# Minibinder design against a Hyphomicrobiaceae TonB-dependent receptor-like protein

The starting design was a 64-residue minibinder that had no reliably predicted position on its target, a TonB-dependent receptor-like beta-barrel domain-containing protein from Hyphomicrobiaceae. All structures and binding effects described here were computed, and none was measured.

Target sequence: MLFEQRNATFYGVELLGEYDVGSVWRGTWGFDGQYDFVHAKFDNGEYVPRMPPHRLGGGVYYRDSTWFARVGLLHAFEQTQVAPDELTTPGYTLLNAELAYVVKTQPGPSGFAPTMLIGLKGDNLLDEQVLNSASFKRREGVLESGANVRLFGSLRF

Starting design: GEEEPLDPELRRYIPDDPDAKYYILFPITFNFHRDPDDPDDIEIETSVSIYFYNKDTDRLYRLN

The two are predicted to dock like this:
Amino acid sequence: MLFEQRNATFYGVELLGEYDVGSVWRGTWGFDGQYDFVHAKFDNGEYVPRMPPHRLGGGVYYRDSTWFARVGLLHAFEQTQVAPDELTTPGYTLLNAELAYVVKTQPGPSGFAPTMLIGLKGDNLLDEQVLNSASFKRREGVLESGANVRLFGSLRF
Amino acid sequence: GEEEPLDPELRRYIPDDPDAKYYILFPITFNFHRDPDDPDDIEIETSVSIYFYNKDTDRLYRLN
Repeated sequence: MLFEQRNATFYGVELLGEYDVGSVWRGTWGFDGQYDFVHAKFDNGEYVPRMPPHRLGGGVYYRDSTWFARVGLLHAFEQTQVAPDELTTPGYTLLNAELAYVVKTQPGPSGFAPTMLIGLKGDNLLDEQVLNSASFKRREGVLESGANVRLFGSLRF
Repeated sequence: GEEEPLDPELRRYIPDDPDAKYYILFPITFNFHRDPDDPDDIEIETSVSIYFYNKDTDRLYRLN
């Protein structure tokens, strides 16, 4: 492996937003959105390797004092701004979903009243083949990730 | 343990309780990998983390 340090210019944008549309059941539903990218170029005009693609996403959520639920899509555009020894990566679209539940307890005689959250998050639920342009692997074309499921827990005490 | 700032993705899983200061966070991640030479062979990579979170400092401390 040959390492070379050069001056580079980095800049990027990350836009995130939520908009509550209205009430349903015991809570609120709405839409969210995101758009992000990073631009990086060396002083000689070559692109910095392993930069992430532009991404555009959005979803529908519901929340109340007990539940949170969301389904969304994240689209990564084709990455063509690559280093000279780097392959372009195709675009892809990920389906993501999330469900969380909050348990609140009554205080006991000691005043102890823990709050617990349990959540389940799925990313890339359609198991789309993804070439991650930000990978640290040297060879292009190796599949980086597939579907994953994450179980979260938190306990306040 | 190591001290680190709260990962923004974990913030959603901290209940909104103005009186709370301390939390234990225990994310468990299951990554599903398919062998390209045998698509019926699904490997599951499991990762377990346990954190102590101090809301006043906004810092995580890994417990495992």

## Round 1: R12K and F26R

Arg12, in the binder's helix, and Phe26, in its first strand, had no assignable contacts. The predicted effect of replacing them was negative. The variant also lacked a dependable pose, leaving no structural explanation.

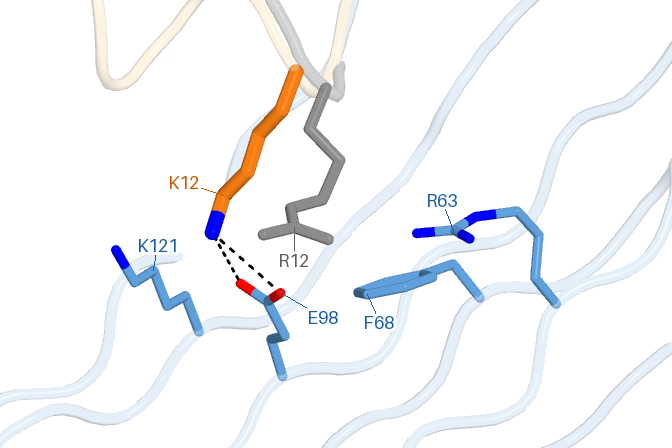
R12K near target Arg63, Phe68, Glu98 and Lys121, with the old side chain gray, the new one orange and target residues blue. Only one of the repeated predictions is pictured each time, with dashes for its possible hydrogen bonds; some don't hold up in repeat predictions, and the text doesn't count them.

## Round 2: R12S, Y23W and D40N

These substitutions changed helix residue Arg12, first-strand Tyr23 and loop residue Asp40, none with known partners. Predicted binding was essentially unchanged, and the placement remained uncertain. The starting design stayed the current lead.

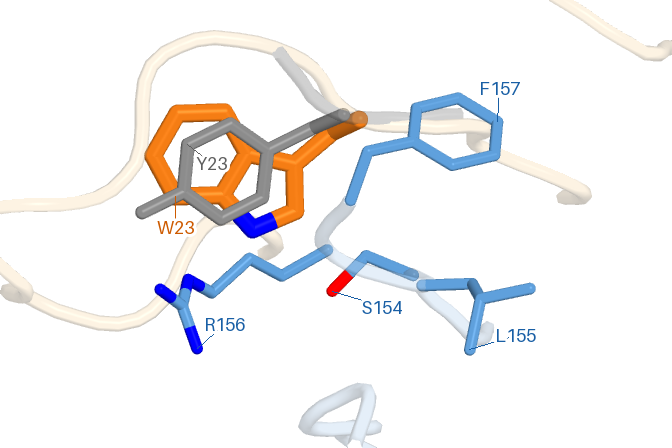
Y23W beside target Ser154, Leu155, Arg156 and Phe157.

## Round 3: Y23W and T29D

Tyr23 and Thr29 both lay in the first strand of the still unplaced binder. This variant was expected to be a much stronger binder and became the current lead.

A defined pose emerged. Trp23 lay against target Thr115, Ser154, Leu155 and Arg156, while Asp29 made a hydrogen bond to target Asn148 and a salt bridge with Arg150. A broad ring and a complementary charge plausibly anchored separate parts of the strand, although their shares could not be separated here.

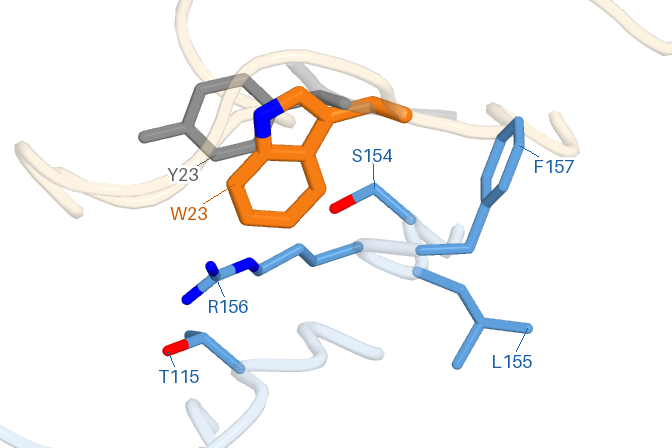
Y23W with target Thr115, Ser154, Leu155, Arg156 and Phe157.

## Round 4: D7T, D16P and N31D

Loop residues Asp7 and Asp16 had no lasting target contacts, and first-strand Asn31 hydrogen-bonded to target Asn148. The predicted effect was positive, so all three substitutions were carried forward.

Asp31 kept the hydrogen bond, Thr7 and Pro16 stayed off the interface, and binder Pro15 lost contact with target Thr115. These contacts did not explain the gain, though proline may have stiffened its loop.

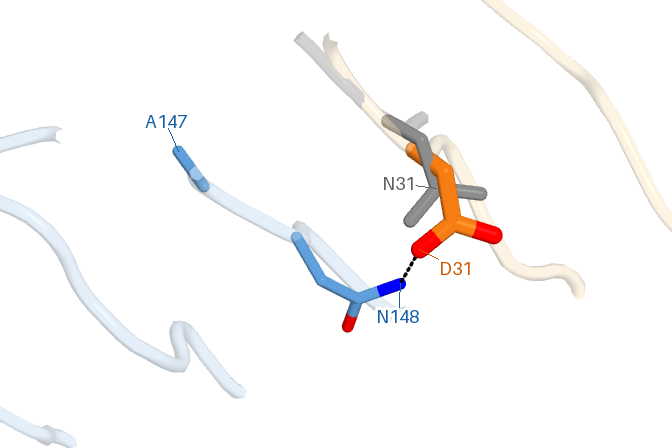
N31D next to target Ala147 and Asn148.

## Round 5: F30W

First-strand Phe30 hydrogen-bonded through its backbone to target Asn148 and Val149. Tryptophan left predicted binding about level and was not kept. It preserved those bonds and touched target Val149 and Leu151, but binder Phe32 lost its packing on Val149, perhaps cancelling any benefit.

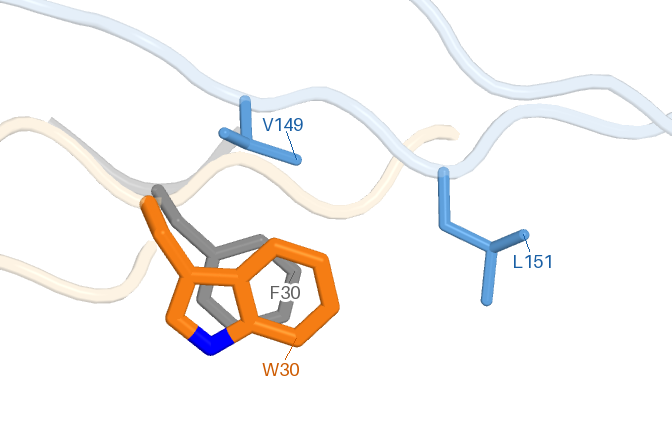
F30W with target Val149 and Leu151.

## Round 6: L6I, R12S and W23F

Loop residue Leu6 had no steady partner, Arg12 formed a salt bridge with target Glu98, and Trp23 covered the patch from target Thr115 to Arg156. A weaker binder was predicted.

Ile6 remained uninvolved, Ser12 only grazed target Leu117, and Phe23 retained only Arg156. Binder Asp17 also lost its hydrogen bond to target Thr115. The smaller ring was a plausible cause, but was not tested alone.

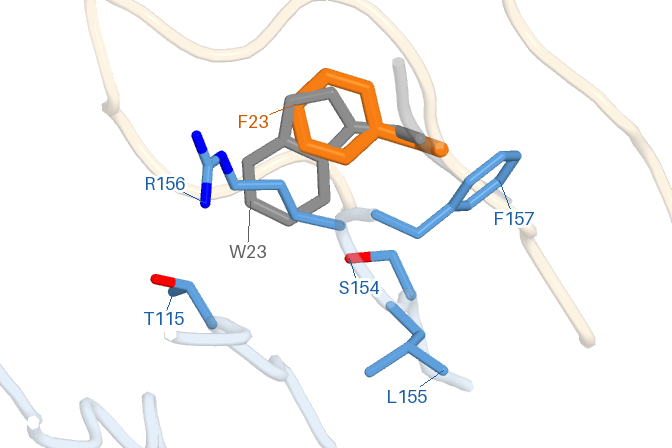
W23F against target Thr115, Ser154, Leu155, Arg156 and Phe157.

## Round 7: R12S and D29T

Arg12 paired with target Glu98, and Asp29 engaged target Asn148 and Arg150. Together the substitutions had a strongly negative predicted effect.

Ser12 again gave up its salt bridge. Thr29 hydrogen-bonded to Arg150 but lost the charge pairing and the bond to Asn148, suggesting that a neutral hydroxyl was a poor stand-in for the carboxylate.

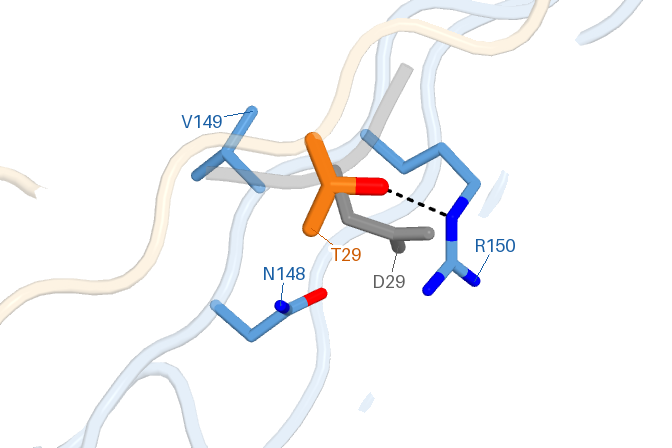
D29T beside target Asn148, Val149 and Arg150.

## Round 8: W23D

Trp23 rested on target Thr115, Ser154, Leu155 and Arg156. With aspartate there, the design was expected to bind far more weakly.

Asp23 formed a salt bridge with Arg156, but the pose shifted. Binder Asp17 lost its own bridge to Arg156, Ile24 lost its backbone bond to target Leu155, and Arg12 approached the like-charged target Arg70. A charge pair apparently could not replace the ring's broad packing.

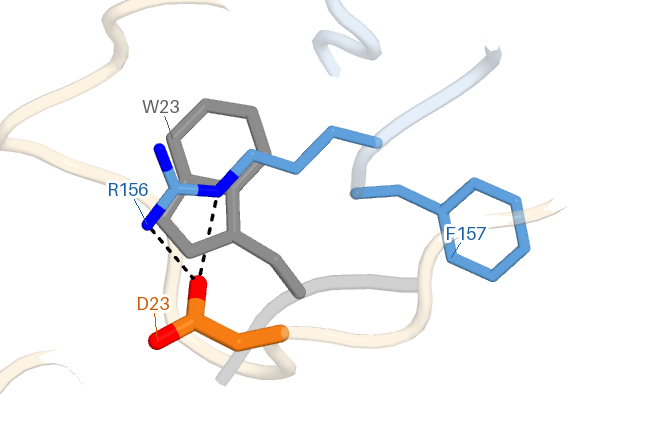
W23D near target Arg156 and Phe157, with the old binder superimposed on the new pose.

## Round 9: R12S, D40N and E43L

Arg12 bridged to target Glu98, while loop residue Asp40 and second-strand Glu43 had no persistent contacts. The predicted effect was neutral, and the current lead stood.

Asn40 and Leu43 stayed clear of the target, and Ser12 merely brushed target Leu117. The Glu98 bridge therefore seemed dispensable, pointing to W23F and D29T as the likelier liabilities in rounds 6 and 7.

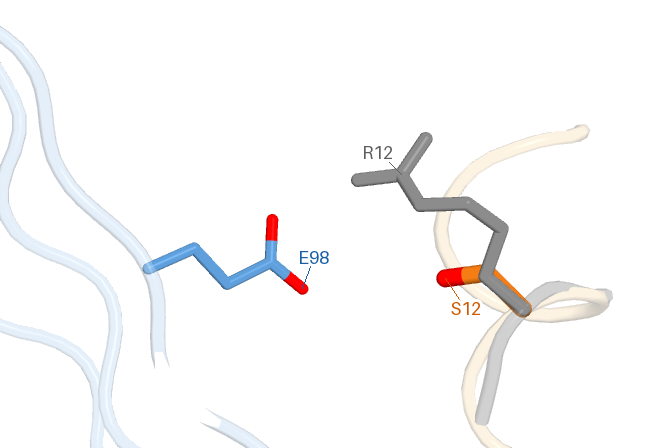
R12S with target Glu98.

## Round 10: P27E

Pro27, midway along the first strand, leaned on target Arg150. The glutamate variant was expected to be a stronger binder and became the current lead.

Glu27 kept that packing and added a salt bridge with Arg150. Binder Phe26 moved from target Ser154 onto Leu151 and Phe152, and Pro15 regained target Thr115. The charge may have helped, as may removing proline, which fits poorly in a regular strand.

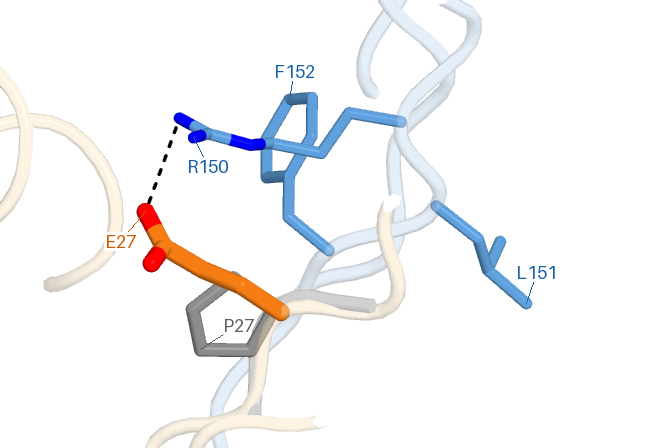
P27E alongside target Arg150, Leu151 and Phe152.

## Round 11: F32W

First-strand Phe32 made a backbone bond to target Ala147 and packed against Ala147 and Val149. Tryptophan made no appreciable predicted difference and was not adopted. The contacts were the same, so the extra bulk apparently found nothing more to cover.

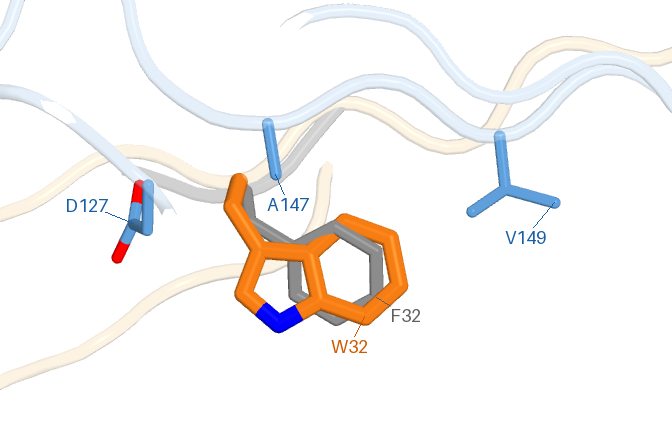
F32W near target Asp127, Ala147 and Val149.

## Round 12: R12Y, P15N and P36R

Arg12 paired with target Glu98, loop residue Pro15 nestled against target Val102, Thr115 and Leu117, and Pro36 lay in a loop off the interface. The predicted effect was negative.

Tyr12 and Asn15 made only glancing contacts, and Arg36 found no steady partner. Binder Trp23 lost target Thr115 and Leu155, and Phe52 lost target Phe157. A polar residue at position 15 probably suited its largely nonpolar patch poorly, although the other substitutions may have contributed.

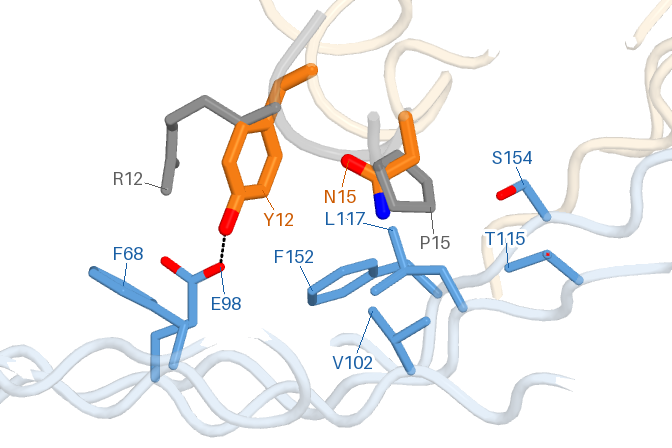
P15N and R12Y among target Phe68, Glu98, Val102, Thr115, Leu117, Phe152 and Ser154.

## Round 13: R12Q and A20L

Arg12 bridged to target Glu98, and loop residue Ala20 touched target Arg156. The resulting design was expected to be a weaker binder.

Gln12 lost the bridge, Leu20 still touched Arg156, and binder Asp17 lost its bond to target Thr115. Since serine had seemed tolerable at position 12, crowding of the loop by leucine was a reasonable but unproven explanation.

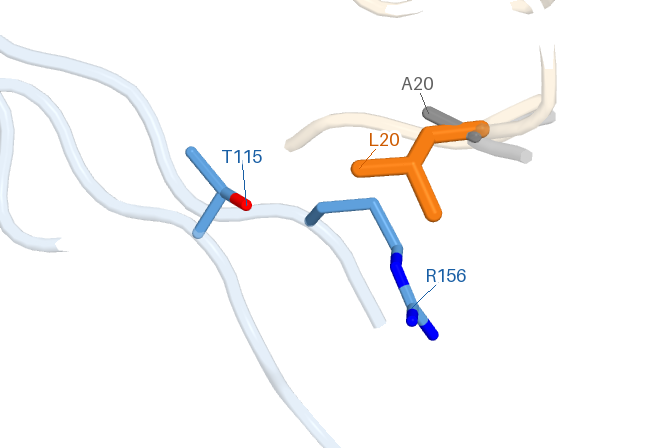
A20L with target Thr115 and Arg156.

## Round 14: Y22F, L25E and E27R

In the first strand, Tyr22 packed and backbone-paired with target Phe157, Leu25 touched target Ser154, and Glu27 bridged to target Arg150. The predicted effect was sharply negative.

Phe22 and Glu25 kept their predecessors' contacts, but Arg27 put a positive charge beside Arg150. Binder Tyr13 lost its bond to Ser154, and Asp17 its bridge to target Arg156. Repulsion was the most evident suspect, though it was not isolated.

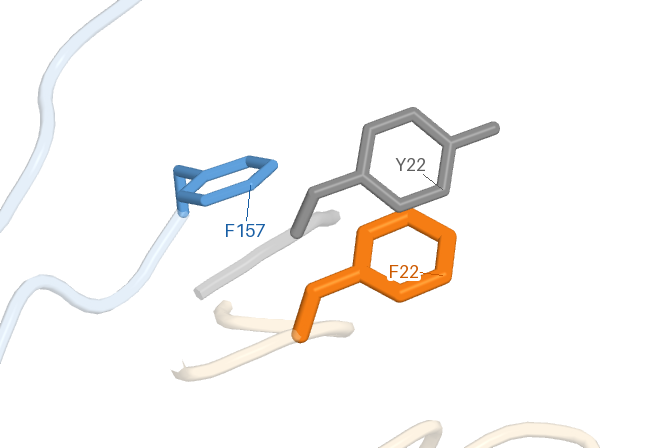
Y22F beside target Phe157.

## Round 15: W23K

Trp23 spanned target Thr115, Ser154, Leu155 and Arg156. Lysine was predicted to make a much weaker binder. It touched only Arg156, and binder Asp17 lost its bond to Thr115. Together with the phenylalanine and aspartate variants, this suggested that the site depended on tryptophan's wide surface.

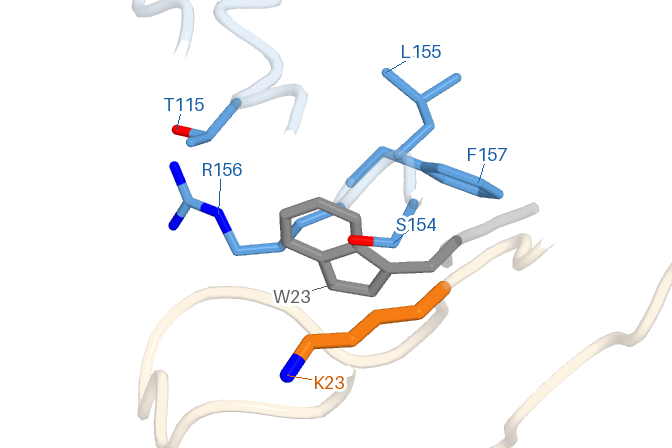
W23K with target Thr115, Ser154, Leu155, Arg156 and Phe157.

## Round 16: E27T and I28M

Glu27 bridged to target Arg150, and neighbouring Ile28 packed and backbone-paired with target Leu151. Predicted binding held roughly steady, and the current lead was retained.

Thr27 touched Arg150 without a salt bridge, Met28 kept only the backbone bond, and binder Tyr13 gained packing on Arg150. Strand-friendly threonine thus seemed adequate, hinting that round 10 owed something to the removal of proline.

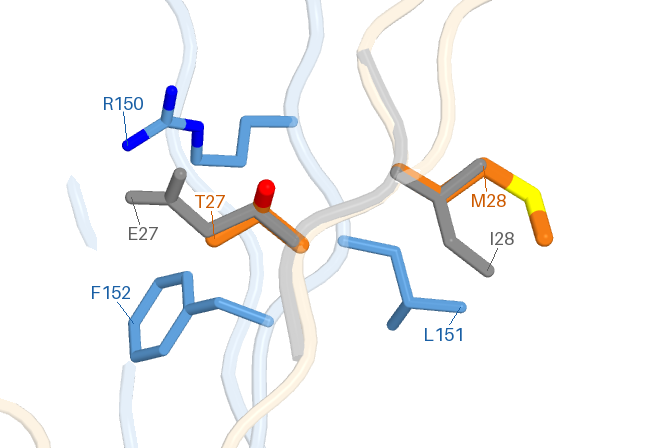
E27T and I28M with target Arg150, Leu151 and Phe152.

## Round 17: A20V, F26N and F30L

Ala20 touched target Arg156. Phe26 packed on target Leu151, Phe152 and Gly153 and backbone-paired with Gly153, while Phe30 paired with target Val149. A far weaker binder was predicted.

The variant had no trustworthy pose. Losing both aromatic rings may have undermined the strand, but no single substitution could be blamed.

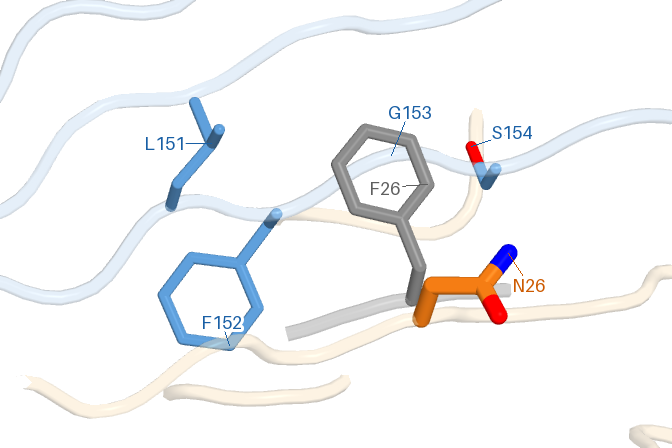
F26N near target Leu151, Phe152, Gly153 and Ser154.

## The resulting design

The round 10 design was the best overall, carrying D7T, D16P, Y23W, P27E, T29D and N31D. It had a confidently modelled interface and was expected to bind far more strongly than the starting design.

Final sequence: GEEEPLTPELRRYIPPDPDAKYWILFEIDFDFHRDPDDPDDIEIETSVSIYFYNKDTDRLYRLN

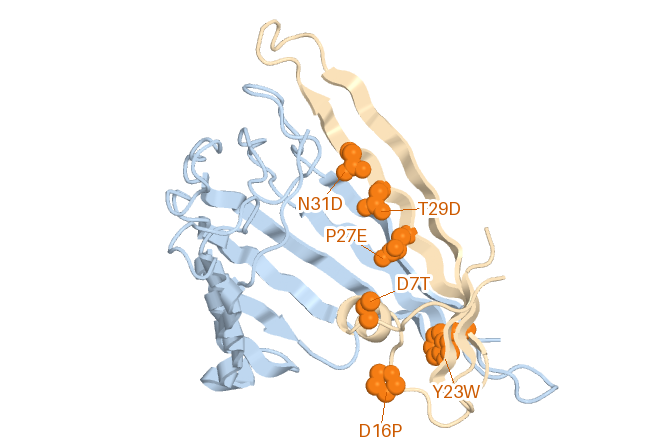
The final complex, with the target pale blue, the binder pale orange and side chains that differ from the start shown as orange spheres.

## What the target wants from a binder

The predictions favored a strand running antiparallel to the target's last strand, with binder positions 22, 24, 26, 28, 30 and 32 backbone-bonded to target Phe157, Leu155, Gly153, Leu151, Val149 and Ala147. Mostly hydrophobic side chains suited these positions, though enlarging Phe30 or Phe32 added nothing.

The clearest preferences were tryptophan at 23, covering target Thr115 and Ser154 to Arg156, and aspartate at 29, meeting target Asn148 and Arg150. Position 27 favored glutamate over proline and appeared to accept threonine. Evidence from combined substitutions also supported keeping Pro15, a small residue at 20 and phenylalanine at 26, while the salt bridge from Arg12 looked optional.

The predictions argued against smaller or charged residues at 23, a neutral residue at 29 and, less directly, positive charge facing target Arg150.